Engineer: The target is cytochrome c4 from Gammaproteobacteria, possibly a single domain of it: MNFKSLLALFGLTVGLNATAIAADLKAGEETAGAICAGCHMPDGNSVVDMFPKLAGQHAQYLTKQLKDYKSGARTDDTMTGMAATLATDDDIENVAAFFASKEGTVATADDAKVALGKAIYRGGNTTTHLPACMGCHGTNGSGNPAAKFPALAGQHATYTINQLNAFRDGKRANDSNHMMRFVANKMTVAEIEAVANYIAQLK

The starting design is a 78-residue minibinder: GEAEFAAMLAKLLKKIIVVNAKIVKVQMKLKKDPGNKALQAELMNYFAQMKPLLKSFLYYARRYERARRERIARGEPP

Predicted complex (target, then binder):
Amino acid sequence: MNFKSLLALFGLTVGLNATAIAADLKAGEETAGAICAGCHMPDGNSVVDMFPKLAGQHAQYLTKQLKDYKSGARTDDTMTGMAATLATDDDIENVAAFFASKEGTVATADDAKVALGKAIYRGGNTTTHLPACMGCHGTNGSGNPAAKFPALAGQHATYTINQLNAFRDGKRANDSNHMMRFVANKMTVAEIEAVANYIAQLK
Amino acid sequence: GEAEFAAMLAKLLKKIIVVNAKIVKVQMKLKKDPGNKALQAELMNYFAQMKPLLKSFLYYARRYERARRERIARGEPP
Repeated sequence: MNFKSLLALFGLTVGLNATAIAADLKAGEETAGAICAGCHMPDGNSVVDMFPKLAGQHAQYLTKQLKDYKSGARTDDTMTGMAATLATDDDIENVAAFFASKEGTVATADDAKVALGKAIYRGGNTTTHLPACMGCHGTNGSGNPAAKFPALAGQHATYTINQLNAFRDGKRANDSNHMMRFVANKMTVAEIEAVANYIAQLK
Repeated sequence: GEAEFAAMLAKLLKKIIVVNAKIVKVQMKLKKDPGNKALQAELMNYFAQMKPLLKSFLYYARRYERARRERIARGEPP
């Protein structure tokens, strides 16, 4: 229980008419710098390819993922503990808004895999009934904040491969209505690697 | 009890913040010199230091929350 929560309970806040409190980007930046930046970098453009870039990711998606790590609906040896350091929903929303406000950069791609990756991303695989990724994630990998479909553009290929494998294997299961598990289960290893490399250089 | 768990969480968080700051510094140096094996080894050492801090934090966070819920259920003040 923190000091600010106690003060709020005793009514130290003066009644402010009709003010909506937006996410506090300064508090989010402070928290991100103190706890998150070691892995994700201060601007959210991680350099170690197993850690996702968070810069420019939708705040709604980041909020959901942090809550899912905290609840155990999504698990990771590192992020489960990191999410536990975020004591309140405001802490979560502030850091999510901070990273969402940052500009994302592209990652390194294996050029030999990009052409197949583009074909899979835009058209799926009609033989295996694999749906096109762009149907949910957009032609430019911009995602959909209201639907909580993440932005994909510029994400590290290694991270993307690891997440698609985790969905396919059922080790990541926090996807609504099994949507990503269904998609990933239809992909071959080669298709996963190809689409991840296309995504990495997507702007 | 609850107070002792909160004290441990504060101590662990302070250590997490310190190790995070060290990781940021090494990562900034690696961004300028990505092939530096000494910096790569230093980074891996800090990640190895971070993991047990996070495991301990999670352990005490669960204990703290359980103790807090039980106190509230008994109607006791903080």

Where do they meet?

Analyst: The site includes helical target residues from G33 to H40 and between T78 and T85, plus loop residues such as M41, P42 and F51. The binder's first helix lies mainly along target G33 to P42, while its second covers target F51 and the T78 to T85 patch. All structures and binding effects here are computed predictions, not measurements. Each variant is compared with the baseline, the best design up to that point.

Engineer: What does V24H do to the strength of the complex?

Analyst: It is predicted to weaken it. V24, on the binder's first helix, rests against target A37. With histidine there, the binder has no reliably modelled position on the target. A larger, more polar ring probably fits poorly where a compact valine meets alanine's methyl group.

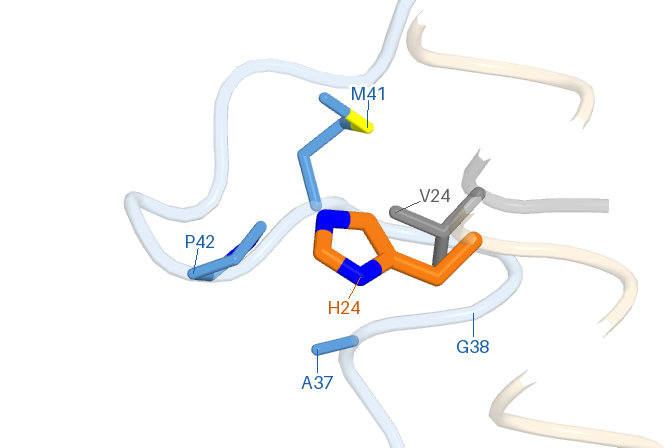
V24H is shown with the old side chain in gray, the new one in orange, and target A37, G38, M41 and P42 in blue. The close-ups each come from a single predicted structure, whose polar contacts are dashed; the description keeps to bonds found in a majority of the models.

Engineer: Does M50V tend to improve or spoil binding?

Analyst: It tends to spoil predicted binding. The binder's M50, on the second helix, touches target M82, and the valine variant has no dependable docking arrangement. Valine is shorter and branches next to the backbone, so it may lose reach and also suit the helix less well.

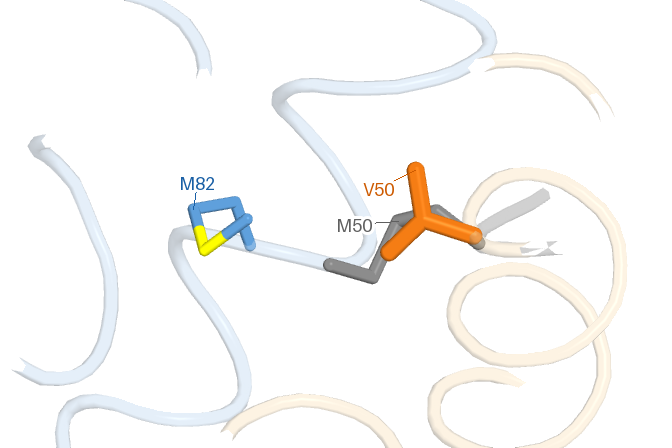
M50V is shown beside target M82.

Engineer: Say whether N20Y hurts or helps.

Analyst: It hurts predicted binding badly. N20, on the binder's first helix, hydrogen-bonds to the backbone of target G33, A34 and G38 while nestling against A34 and I35. The tyrosine variant cannot be placed with confidence. Its long aromatic side chain is unlikely to reproduce the bonds that a short amide makes so close to the target's main chain.

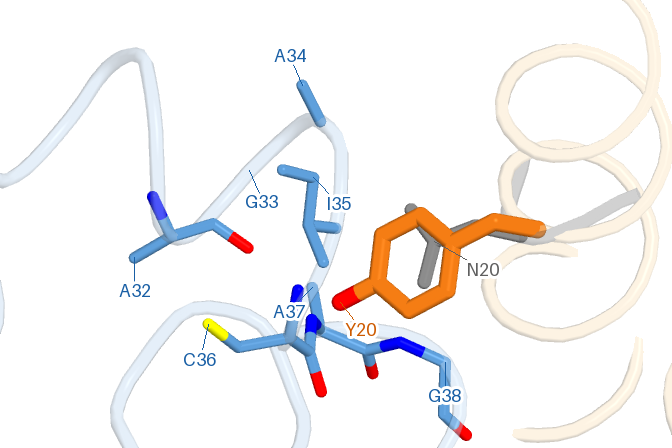
N20Y is laid onto the earlier design's pose, beside target A32 through G38.

Engineer: Gain, loss or no change from L58K?

Analyst: A predicted loss. L58 on the binder's second helix lies against target T80, and lysine keeps that contact, so the contacts alone do not explain the result. Leucine may simply offer threonine's methyl group a better nonpolar surface than a flexible, charged side chain does.

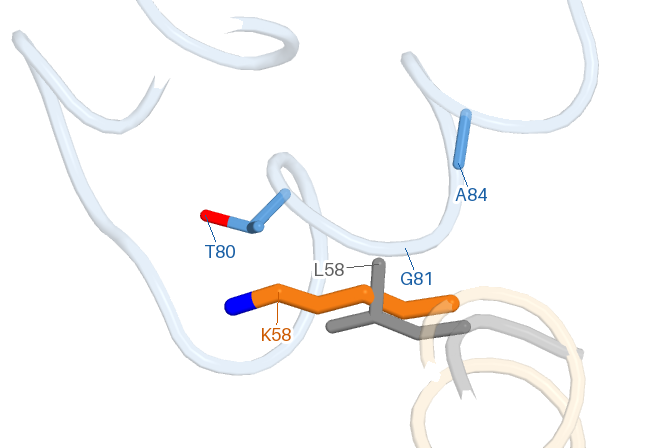
L58K is shown with target T80, G81 and A84.

Engineer: What does L54Q do to the complex?

Analyst: It is predicted to weaken it greatly. L54 on the binder's second helix fits against target T78, G81 and M82, and with glutamine the binding arrangement becomes uncertain. Glycine's lack of a side chain leaves room for leucine to settle close. A polar amide there would probably shed water without finding good hydrogen-bond partners.

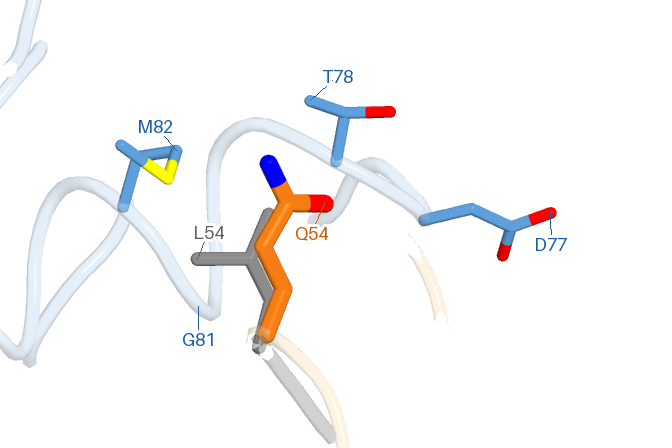
L54Q is shown with target D77, T78, G81 and M82.

Engineer: Is I17K likely to improve binding or spoil it?

Analyst: It is expected to improve it greatly, and this variant becomes the baseline. Both side chains reach from the binder's first helix to target A34, so the contacts give no clear reason. One possibility is that lysine's carbon chain preserves the packing while its charged tip sits comfortably in water.

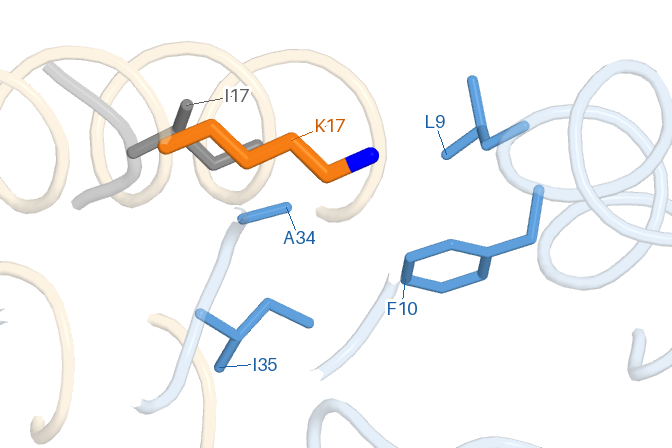
I17K is shown with target L9, F10, A34 and I35.

Engineer: Does I16N hurt or help?

Analyst: It hurts severely in the prediction. I16 on the binder's first helix only grazes target T85, yet the asparagine variant has no trustworthy placement. So light a contact hardly explains the loss. The nonpolar side chain may support the binder's own structure, and asparagine is also a poor helix former.

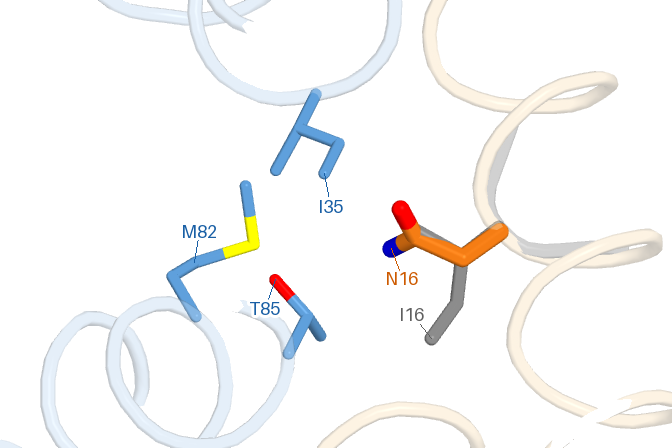
I16N is shown with target I35, M82 and T85.

Engineer: Gain, loss or no change from M28R?

Analyst: A large predicted loss. M28 on the binder's first helix leans on M41 and P42 in a target loop, whereas arginine only brushes them. Those residues offer a nonpolar surface, which plausibly suits methionine much better than it suits a charged, strongly hydrated guanidinium group.

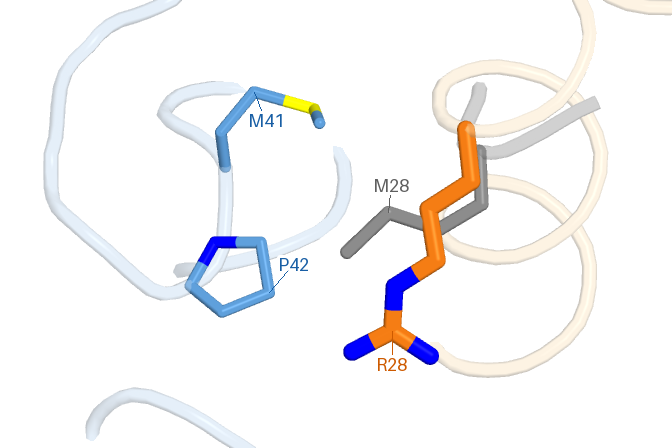
M28R is shown beside target M41 and P42.

Engineer: How does N20V affect the strength of the complex?

Analyst: It sharply weakens the modelled complex. Valine's side chain cannot make the hydrogen bonds that the binder's N20 forms with the backbone of target G33, A34 and G38, and no convincing bound arrangement emerges. Valine is close to asparagine in size, so this suggests that bulk is not the only problem with tyrosine here, and that the amide itself matters.

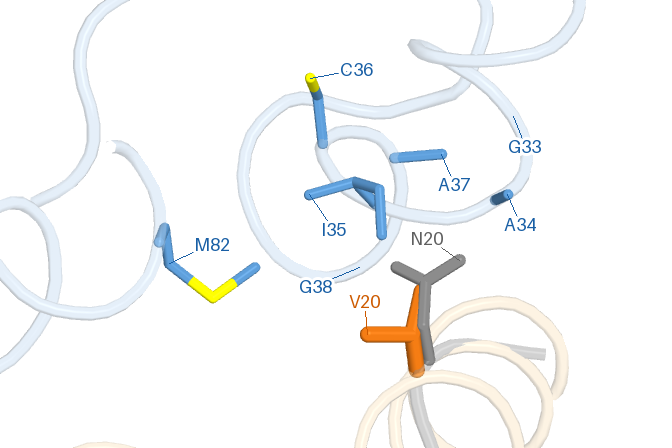
N20V is shown with target G33 through G38 and M82.

Engineer: Does E2Y tend to improve or spoil binding?

Analyst: It seems to do neither in the prediction, so the baseline keeps E2. This position, at the start of the binder's first helix, makes no lasting target contact as glutamate or as tyrosine. That probably explains why it tolerates such a large change in chemistry.

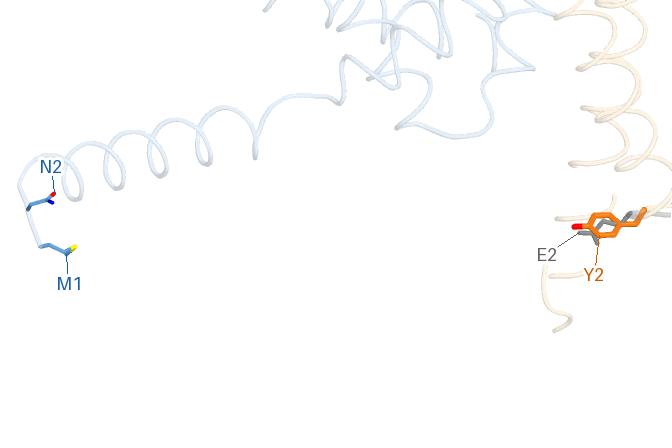
E2Y is shown with target M1 and N2.

Engineer: Say whether E65K hurts or helps.

Analyst: It helps predicted binding and joins I17K in the baseline. Neither side chain at this position on the binder's second helix touches the target consistently, so direct contacts do not account for the gain. Reversing the charge might improve longer-range electrostatics, either with the target or within the binder.

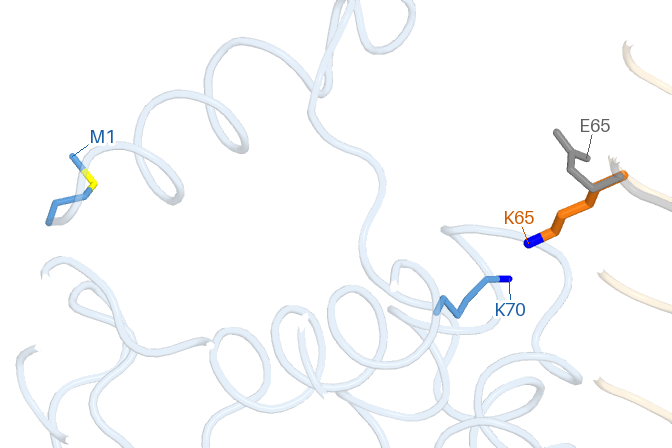
E65K is shown with target M1 and K70.

Engineer: Gain, loss or no change from M50E?

Analyst: A large computed loss. Glutamate at binder position 50 still reaches target M82, as methionine does, but it brings a negative charge next to a nonpolar side chain. Partly burying that charge is probably costly. Together with M50V, this suggests that the position prefers both length and nonpolar character.

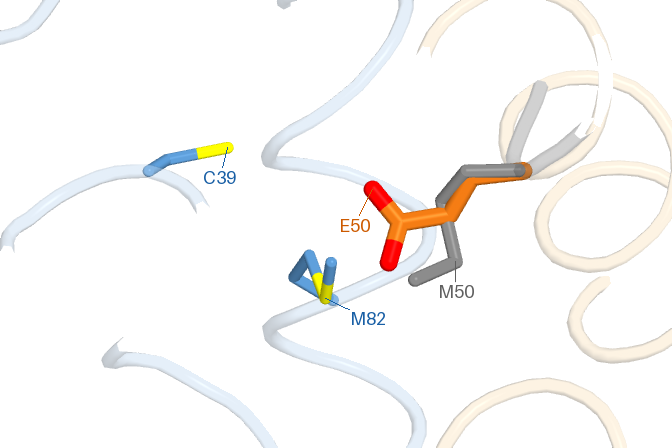
M50E is shown with target C39 and M82.

Engineer: What does Q27I do to the strength of the complex?

Analyst: It is predicted to weaken it greatly. Q27 on the binder's first helix hydrogen-bonds to the backbone of target G38 and lies against target M41. Isoleucine keeps the M41 contact and adds target V47, but loses the hydrogen bond. The extra nonpolar packing apparently cannot make up for that polar link.

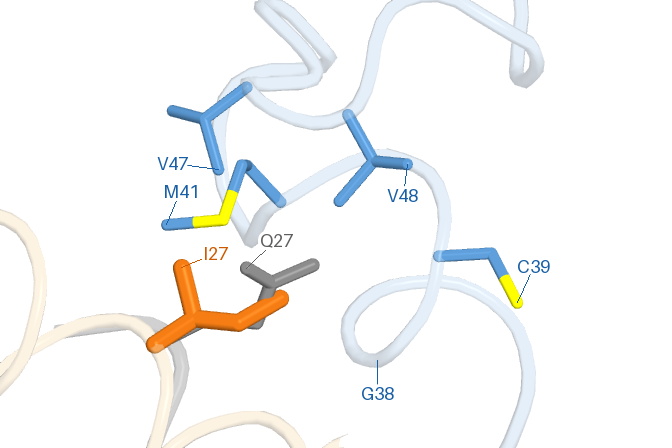
Q27I is shown with target G38, C39, M41, V47 and V48.

Engineer: Is L54Y likely to improve binding or spoil it?

Analyst: It is expected to spoil it badly. Tyrosine meets target T78, G81 and M82 just as leucine does, while the binder's M50 loses touch with target M82. The ring may be too bulky to sit well, disturbing the surrounding fit. With glutamine also faring poorly, the position seems to need leucine's moderate size and fully nonpolar surface.

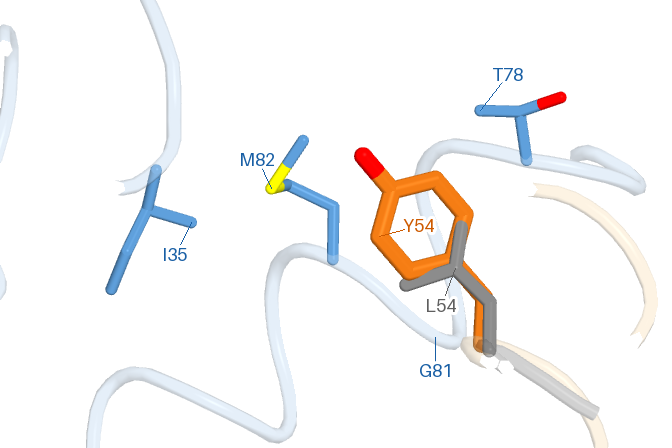
L54Y is shown with target I35, T78, G81 and M82.

Engineer: Does I16V hurt or help?

Analyst: Neither, by prediction, and I16 stays in the baseline. Valine gives up the faint contact with target T85 at no notable cost. Set beside I16N, this supports the idea that binder position 16 needs a nonpolar side chain for some reason other than touching the target.

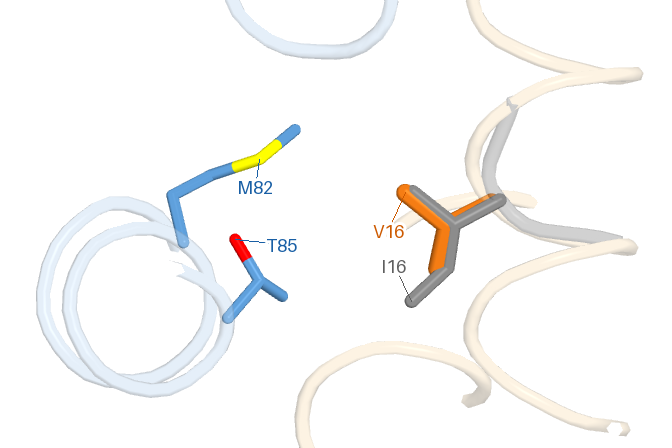
I16V is shown with target M82 and T85.

Engineer: Gain, loss or no change from N20T?

Analyst: A large predicted loss. Threonine still sits against target A34 and I35 and hydrogen-bonds to the A34 backbone, but the bonds to target G33 and G38 disappear. The binder's V24 picks up a contact with target P42 without rescuing the variant. Being small and polar is apparently not enough: a hydroxyl lacks the reach and bonding geometry of asparagine's amide.

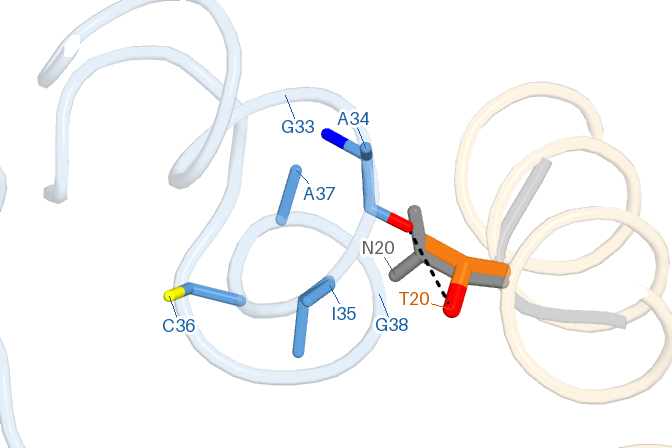
N20T is shown with target G33 through G38.

Engineer: What does I23M do to the complex?

Analyst: It is predicted to strengthen it, and the swap enters the baseline. Methionine on the binder's first helix lies against target G38, as isoleucine does, but other contacts change. Binder N20 gains a hydrogen bond to the backbone of target A37, binder Q27 gains another to that of target C39, and binder V24 reaches target P42. A flexible, unbranched side chain may let the helix settle more snugly. The binder's M50 loses its contact with target M82, so that contact appears dispensable, and its loss alone is unlikely to explain L54Y.

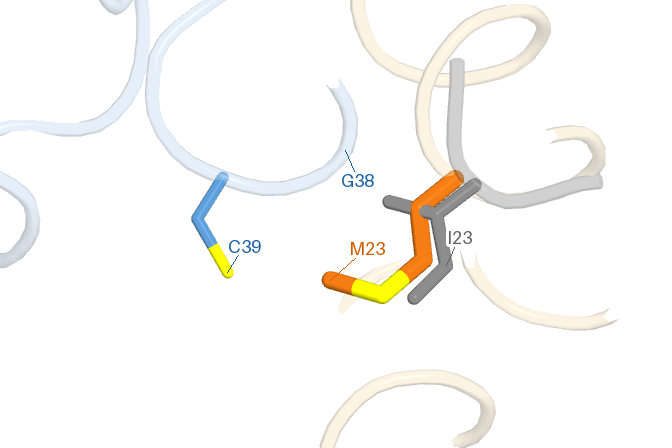
I23M is shown beside target G38 and C39.

Engineer: Which design is best overall?

Analyst: The variant carrying I17K+I23M+E65K, which has a confidently modelled interface and far better predicted binding than the start. Its sequence is: GEAEFAAMLAKLLKKIKVVNAKMVKVQMKLKKDPGNKALQAELMNYFAQMKPLLKSFLYYARRYKRARRERIARGEPP

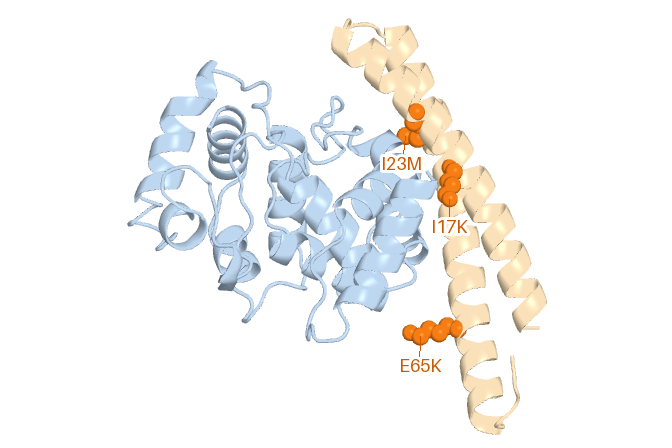
The whole final complex is shown with the target in pale blue, the binder in pale orange, and side chains that differ from the start as orange spheres.

Engineer: What does this target want from a binder?

Analyst: The predictions favor amides that bond to its backbone, surrounded by nonpolar packing. In the best design, binder N20 bonds to target G33, A34, A37 and G38, and binder Q27 to target G38, C39 and V47. Around them, the favored binder residues are a flexible M23 over target G38, a compact V24 against target A37 and P42, and a nonpolar M28 on target M41 and P42. Lysine is preferred to isoleucine at binder position 17, beside target A34 and I35.

On the second helix, the predictions favor leucine at 54, against target T78, G81 and M82, and at 58, against target T80. Methionine is the best of the residues tried at binder position 50, and lysine beats glutamate at 65, though neither has a steady target contact in the best design. Binder L13, K31, L43, M44, F47 and F57 also line the interface, but no swap tests them.

The predictions argue against replacing the amides at binder positions 20 and 27, placing charge at 28, 50 or 58, and putting polar or bulkier side chains at 24 or 54. They also favor keeping position 16 nonpolar, even though it hardly meets the target.